The starting design was a 93-residue helical minibinder, and the model could not place it with any confidence on its target, the eukaryotic small ribosomal subunit protein uS8. Every structure and every effect on binding described here came from computation, not from an experiment.

Target sequence: MVRMNVLADALKSINNAEKRGKRQVLIRPCSKVIVRFLTVMMKHGYIGEFEIIDDHRAGKIVVNLTGRLNKMCGVISPRFDVQLKDLEKWQNNLLPSRQFGFIVLTTSAGIMDHEEARRKHTGGKILGFFF

Starting design: ESRLRRAYRRARRDLLREAREYAAEEGVDVDSDDEEIVARALGGVNSGAAALLAFALTPLEVMMERGDDNDEDVAQFERAHRSALRMLREARQ

Predicted starting complex, target first:
């Protein structure tokens, strides 16, 4: 229950900033999980580049927003174990057919999207999504 | 209150009720309306069903927060709601 709100808060801040049309958002604190989640989003072009600022405390992240994160990102808590076949079924049935979003997993090989997990033939615990 | 907020409250209630009923079938009584508590309890019974519940509730909440109150967005929400409930019932079988 503790600490899980940090990633959720970060993604909520991004959602709110995108809805308001902002070009940047400040996230604090910085954590490995947040950085890795943002890296997956940046790789797919949903956010711009981000900068980690060492303030000798918990750190900060400045995220550049492109306006391409149309709708939403979110965290799923707790992190339940899932099989890739189940994720595909859920994705096909729960996400609108026009959505091209991604499900983010935490695996033994790191945090990655469901497409990378499929390529690596690995399952994991579901962490969140963006679309 | 917006249409999507009313729809979300109904969907949340339906999904949590289904999850509590499933847990109770398996001998786990959940005395809570808290999403995380219900999901954790269901996770002790069926990890896949608990993951589905947690997954479905989050996109529905974001659709409610970000959507416009037009017919297209409401219809999309309602389709997701029905699909989530159907799949949770299927997992219960």
């Amino acid at each position: 229950m503790v600490r899980m709100n940090v990633l959720a808060d970060a993604l909520k801040s991004i959602n709110n900033a995108e809805k308001r049309g902002k070009r940047q958002v400040l996230i604090r604190p910085c954590s490995k999980v947040i950085v890795r989640f943002l890296t997956v989003m940046m790789k797919h072009g949903y956010i711009g580049e981000f900068e980690i600022i060492d303030d000798h405390r918990a750190g900060k992240i400045v995220v550049n927003l492109t306006g391409r994160l149309n709708k939403m990102c979110g965290v799923i808590s707790p992190r339940f174990d899932v099989q890739l076949k189940d994720l595909e079924k859920w994705q096909n049935n729960l996400l609108p057919s026009r959505q091209f979003g991604f499900i983010v997993l935490t695996t033994s090989a790191g945090i990655m999207d469901h497409e990378e997990a499929r390529r690596k033939h690995t399952g994991g615990k579901i962490l969140g999504f963006f679309f | 209150e917006s249409r999507l907020r009313r729809a979300y409250r109904r969907a949340r209630r339906d999904l949590l009720r289904e999850a509590r009923e499933y847990a109770a079938e398996e001998g786990v009584d959940v005395d809570s309306d808290d999403e995380e508590i219900v999901a954790r309890a269901l996770g002790g019974v069926n990890s896949g069903a608990a993951a589905l519940l947690a997954f479905a509730l989050t996109p529905l909440e974001v659709m409610m927060e970000r959507g416009d109150d037009n017919d297209e967005d409401v219809a999309q929400f309602e389709r997701a709601h029905r699909s989530a409930l159907r799949m949770l019932r299927e997992a219960r079988q």

Trial 1 made the swap R66N in the binder's third helix. Scored against the starting design, the variant was predicted to bind better. The binder now had a defined position, in which N66 formed a hydrogen bond to the target's K19. A short, neutral amide plausibly suited the neighbourhood of that lysine better than a long, positively charged arginine. The variant became the parent sequence, the design on which further swaps were made.

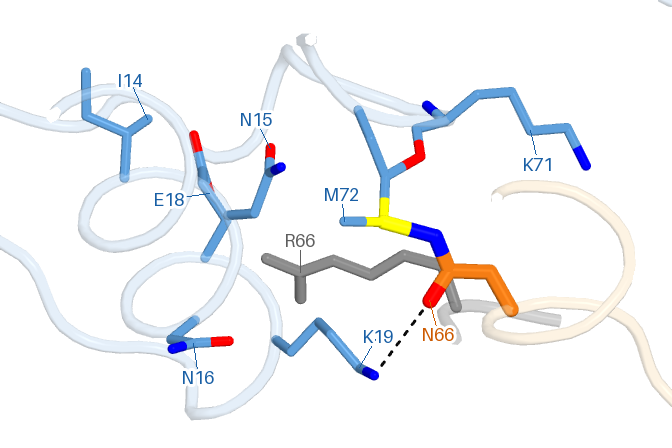
R66N near the target's N15, N16, K19 and M72, with the old side chain in gray, the new one in orange and target residues in blue. Only one of the repeated predictions is pictured each time, with dashes for its possible hydrogen bonds; the discussion ignores those that don't recur across predictions.

Trial 2 made A51E, also in the third helix. Judged against the parent sequence, its predicted hold on the target was far looser. A51 had rested against the target's aromatic F80 and W90, and with glutamate there the binder had no reliable placement. A carboxylate is costly to remove from water, and those rings probably offered little in return. The swap was dropped.

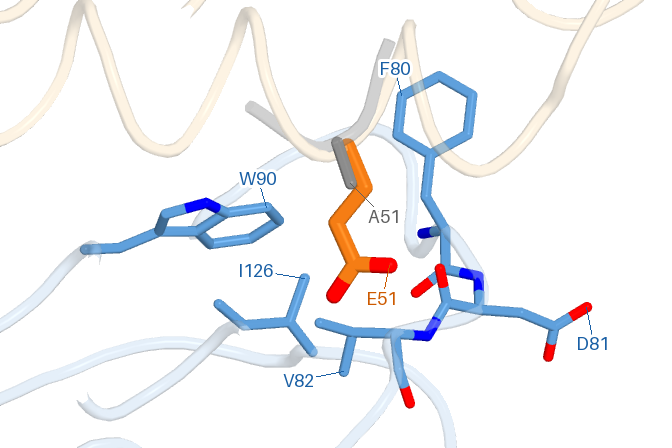
A51E, laid onto the earlier design's pose, with the target's F80, D81, V82, W90 and I126.

Trial 3 combined F55Y and A56V in the third helix, which lowered predicted binding. F55 had sat in a hydrophobic pocket formed by the target's I76, W90, L94, L95, I103 and I126, while A56 only grazed L94. The variant's position was uncertain. Tyrosine may have brought an unpartnered hydroxyl into the pocket, or the branched valine may have fitted the helix poorly, and the trial could not separate the two. Neither was kept.

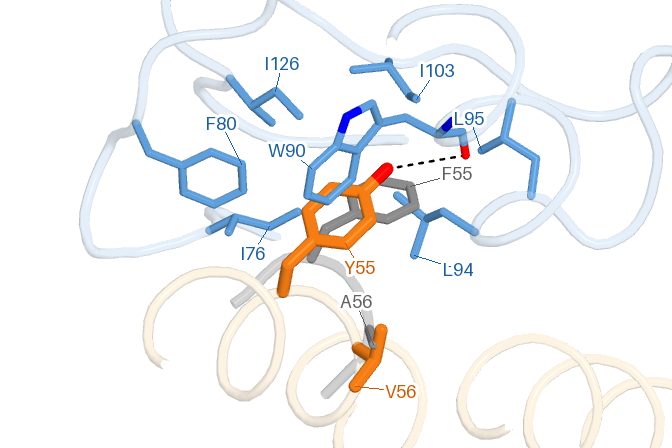
F55Y and A56V with the target's I76, W90, L94, L95, I103 and I126.

Trial 4 paired A51F in the third helix with S83H in the fourth. In their presence, modelled binding appeared diminished. A51 had touched the target's F80 and W90, and S83 had brushed its N93 and L94. Both swaps put a ring where a small side chain had been, so crowding at either site might explain why the binder no longer docked convincingly. The parent sequence was unchanged.

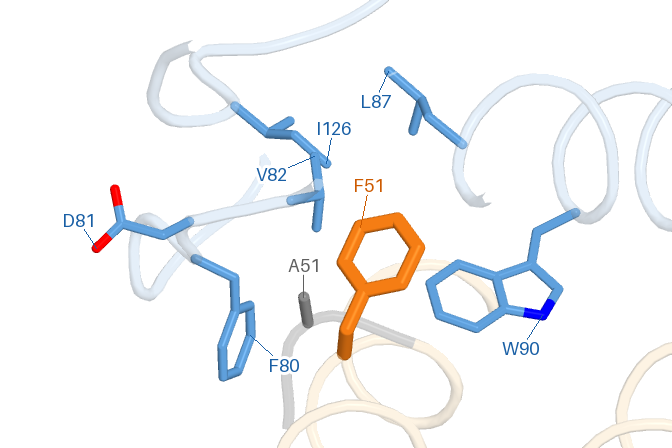
A51F with the target's F80, V82, L87, W90 and I126.

Trial 5 made R40W in the second helix and A50F in the third. The variant's binding was computed to be far worse than that of the parent sequence. R40 had lain against the target's P78 and A50 against its F80, and no dependable pose survived the swaps. Aromatic rings can pack well on proline and phenylalanine, but there may have been too little room for one or both. The pair was discarded.

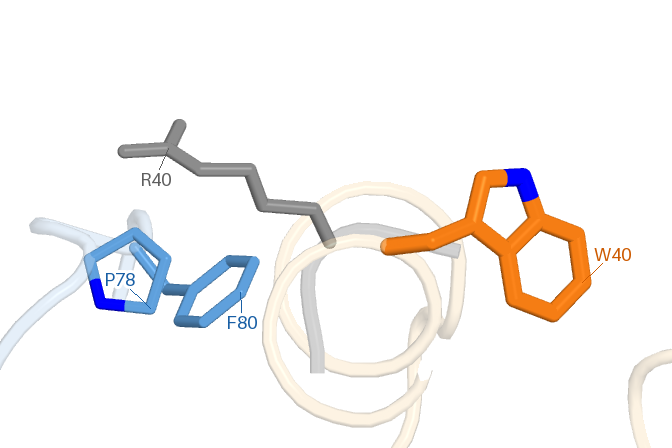
R40W, laid onto the earlier design's pose, with the target's P78 and F80.

Trial 6 made A51F alone, and its predicted hold on the target was looser than that of the parent sequence. The placement was again unreliable, so this swap could do harm without S83H. Since both a charged and a hydrophobic replacement had fared worse than alanine, the space beside the target's F80 and W90 seemed to be limited by size. A51 stayed.

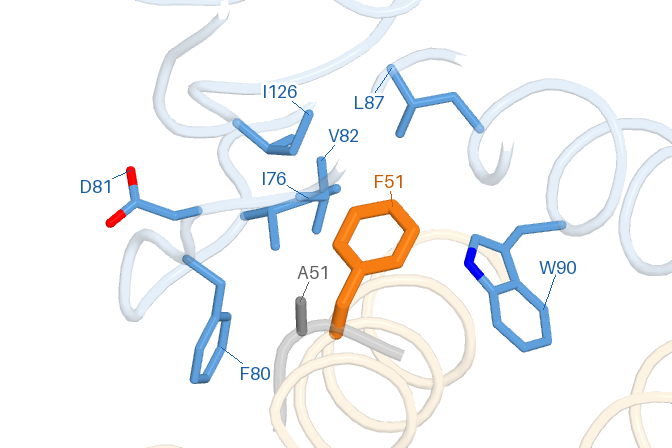
A51F with the target's I76, F80, V82, W90 and I126.

Trial 7 combined E36D in the second helix with D73W in the fourth, which raised predicted binding by a wide margin. E36 had packed against the target's P78, whereas the shorter D36 only skimmed S77 and P78. D73 had made no lasting contact, but W73 lay across the target's N70, M72 and P96. The binder's third helix also gained contacts, with F55 and P59 reaching the target's F129 and T58 meeting its I76. A broad indole covering methionine and proline was the likelier source of the gain, although neither swap was tested alone. Both entered the parent sequence.

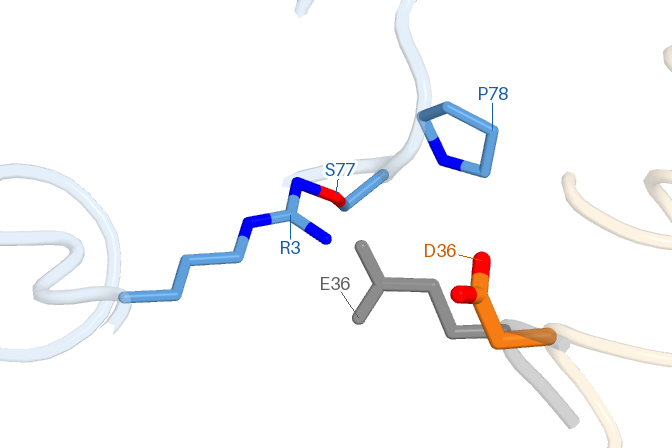
E36D with the target's R3, S77 and P78.

Trial 8 made A50S in the third helix, and modelled binding appeared diminished. A50 had packed on the target's F80, while serine found no stable partner. The binder's A56 gained a contact with the target's L94, but A39, R40 and A51 lost theirs with F80, P78 and W90, respectively. Adding a hydroxyl beside the aromatic ring apparently loosened this whole end of the interface. Alanine was retained.

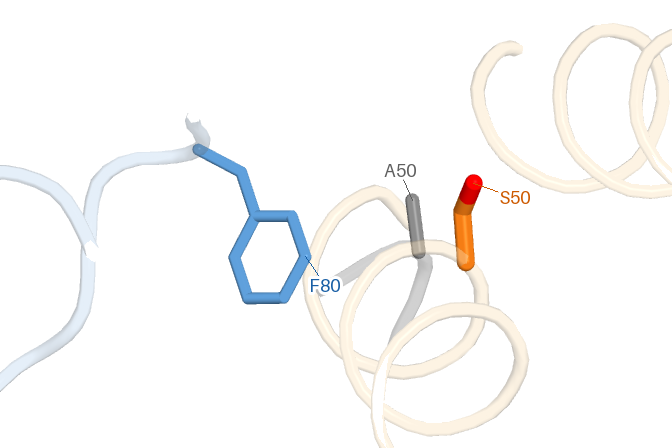
A50S beside the target's F80.

Trial 9 made A50I and N66S, both in the third helix. Scored against the parent sequence, the variant was predicted to bind far worse. A50 had been touching the target's F80, and N66 by this stage lay against its N15 and M72. The variant could not be positioned with confidence. Isoleucine may have been too bulky, serine too short, or both. Neither swap was carried forward.

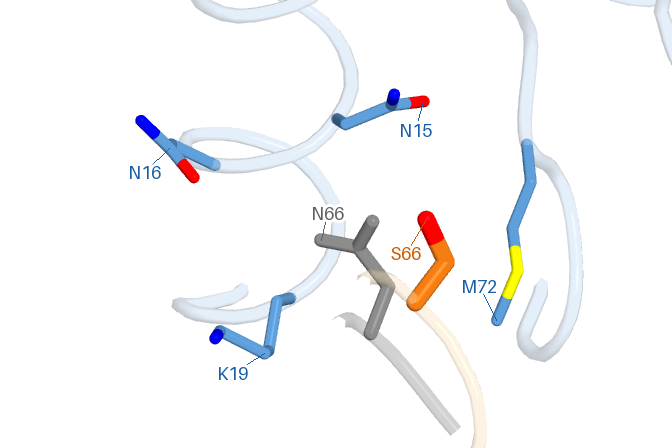
N66S, laid onto the earlier design's pose, with the target's N15, N16, K19 and M72.

Trial 10 made M64R in the third helix, and the predicted hold on the target was far looser. M64 had no consistent contact with the target, yet the swap left the binding mode uncertain, so the contacts did not explain the result. The methionine may have supported the binder's own fold, or the new charge may have been unwelcome near the target's K19. M64 remained.

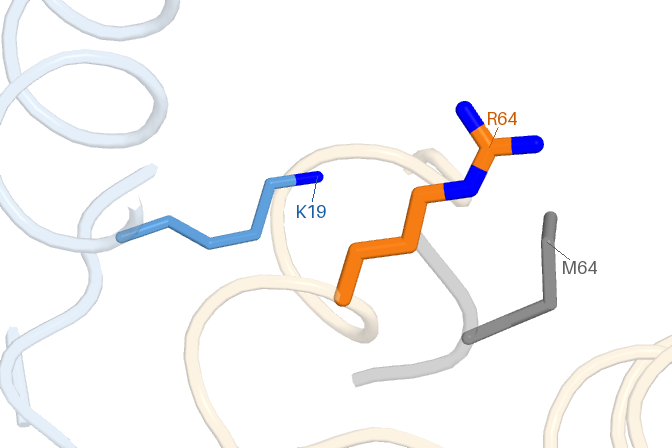
M64R, laid onto the earlier design's pose, with the target's K19.

Trial 11 made F55N in the third helix, which sharply lowered predicted binding. F55 had filled the pocket lined by the target's I76, W90, L94, L95, I103, I126 and F129. With asparagine, the binder had no settled position. A small polar amide would leave much of that pocket empty and find few hydrogen-bonding partners, which suggested that the phenyl ring was a central anchor. The swap was rejected.

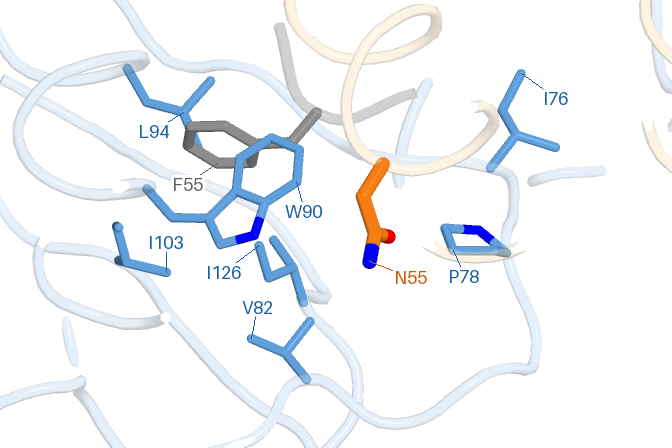
F55N with the target's I76, W90, L94, I103 and I126.

Trial 12 made V62I in the third helix, and in its presence modelled binding appeared diminished. Isoleucine touched the same target residues as valine, M72 and F129. Elsewhere, the binder's N66 lost contact with the target's N15, and its R79 lost hydrogen bonds to the target backbone at N92 and L95. One extra carbon may have propped the binder slightly away from an already snug surface. Valine was kept.

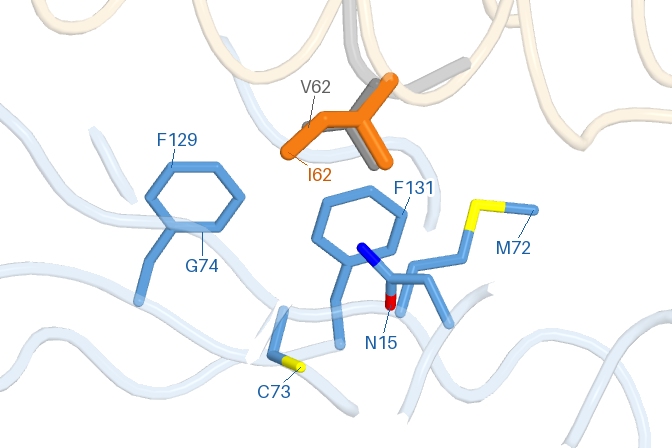
V62I with the target's N15, M72, G74, F129 and F131.

Trial 13 combined A84G and M87W in the fourth helix. The variant's binding was computed to be far worse than that of the parent sequence. A84 had lightly touched the target's L94, while M87 had stretched along its K89, W90, N93 and L94. No trustworthy pose remained. Glycine tends to weaken a helix, and a rigid tryptophan cannot follow a surface as methionine can, so either could have been responsible. Both were dropped.

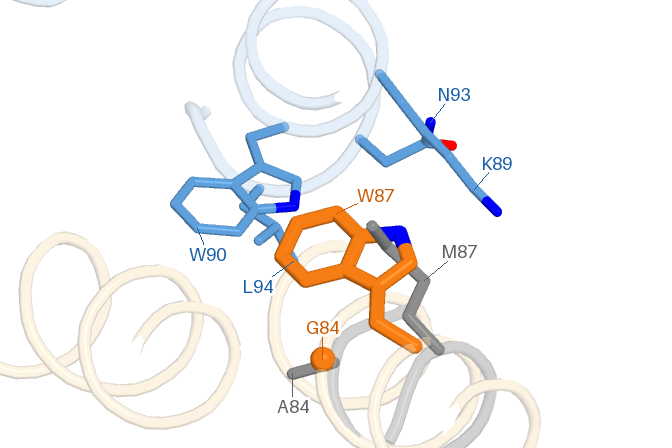
M87W and A84G, laid onto the earlier design's pose, with the target's K89, W90, N93 and L94.

Trial 14 made N66S alone, and its predicted hold was looser than that of the parent sequence. Asparagine had touched the target's N15 and M72, but the shorter serine reached only M72. The binder still docked, and the setback was smaller than in trial 9, which implied that A50I had added to the damage there. N66 stayed.

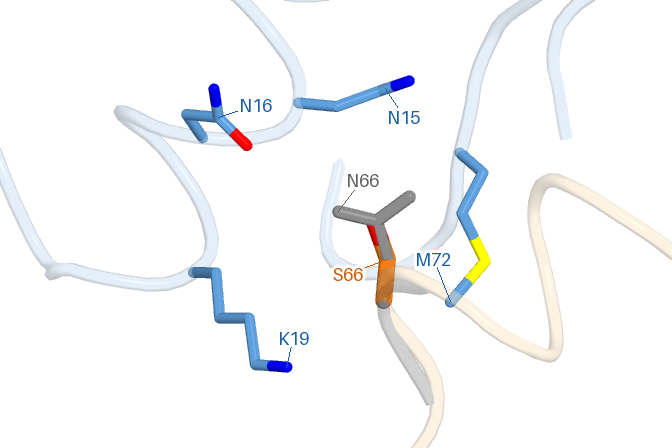
N66S with the target's N15, N16, K19 and M72.

Trial 15 made N66R, restoring the starting residue, which greatly lowered predicted binding. Arginine lay against the target's N70 instead of N15 and M72. The binder's R79 gained a hydrogen bond to the target backbone at N93, but A54, T58 and V62 lost their contacts with the target's F80, I76 and F129, respectively. The long, charged side chain seemed to displace the third helix. With serine apparently too short, asparagine remained the best fit tried.

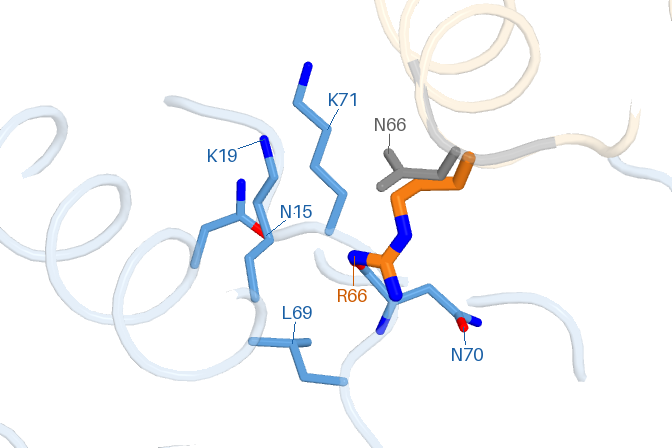
N66R, with the old binder laid onto the new pose, near the target's N15, K19, N70 and K71.

Trial 16 paired A39I in the second helix with S83N in the fourth, and modelled binding appeared enhanced. Like alanine, I39 packed on the target's F80. Like serine, N83 lay against the target's N93 and hydrogen-bonded to its backbone. The binder's A56 gained contact with the target's L94 and its Q76 formed a hydrogen bond to S97, while R40 and A51 lost contact with the target's P78 and W90, respectively. Fuller coverage of F80 or a small shift of the fourth helix might have helped, but neither swap could be credited alone. Both were kept.

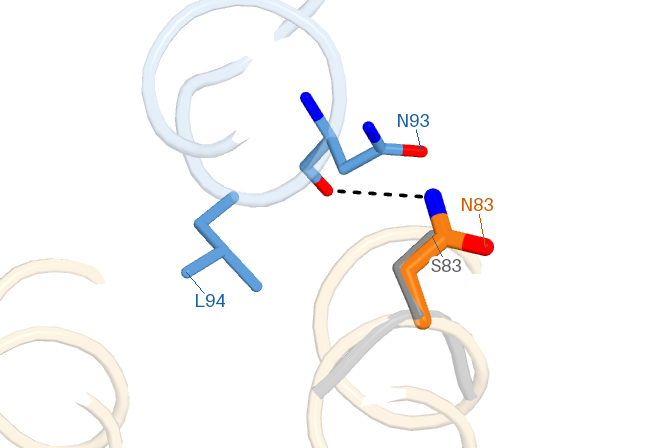
S83N with the target's N93 and L94.

That variant was the best overall. It carried E36D, A39I, R66N, D73W and S83N, had a confidently modelled interface, and was predicted to bind far better than the starting design.

Final design: ESRLRRAYRRARRDLLREAREYAAEEGVDVDSDDEDIVIRALGGVNSGAAALLAFALTPLEVMMENGDDNDEWVAQFERAHRNALRMLREARQ

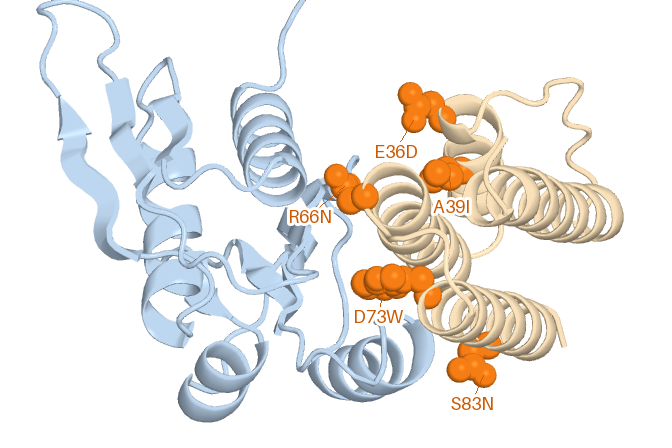
The whole final complex, with the target in pale blue, the binder in pale orange and the side chains that differ from the start as orange spheres.

For this target, the predictions favored a closely fitted hydrophobic helix with phenylalanine at binder position 55, seated in the pocket around the target's I76, W90, L94 and F129. They favored alanine at binder positions 50 and 51 against the target's F80, with room for isoleucine at 39. Further along, they preferred valine at binder position 62 on the target's M72 and F129, and a neutral, medium-length asparagine at 66 beside its N15 and M72.

On the binder's fourth helix, the favored design had a large aromatic at 73, covering the target's M72, P96 and F131, and a flexible methionine at 87 against its L94. Polar residues lined this side. The binder's E72 formed a salt bridge with the target's R98, and its Q76, R79, N83 and R86 hydrogen-bonded to the target's N92, N93 or S97. Support for the residues at binder positions 36, 39, 73, 83 and 87 came only from paired swaps. The predictions argued against a small polar residue at binder position 55, added bulk or polarity at 50 and 51, a larger side chain at 62, serine at 66, and arginine at 64 or 66.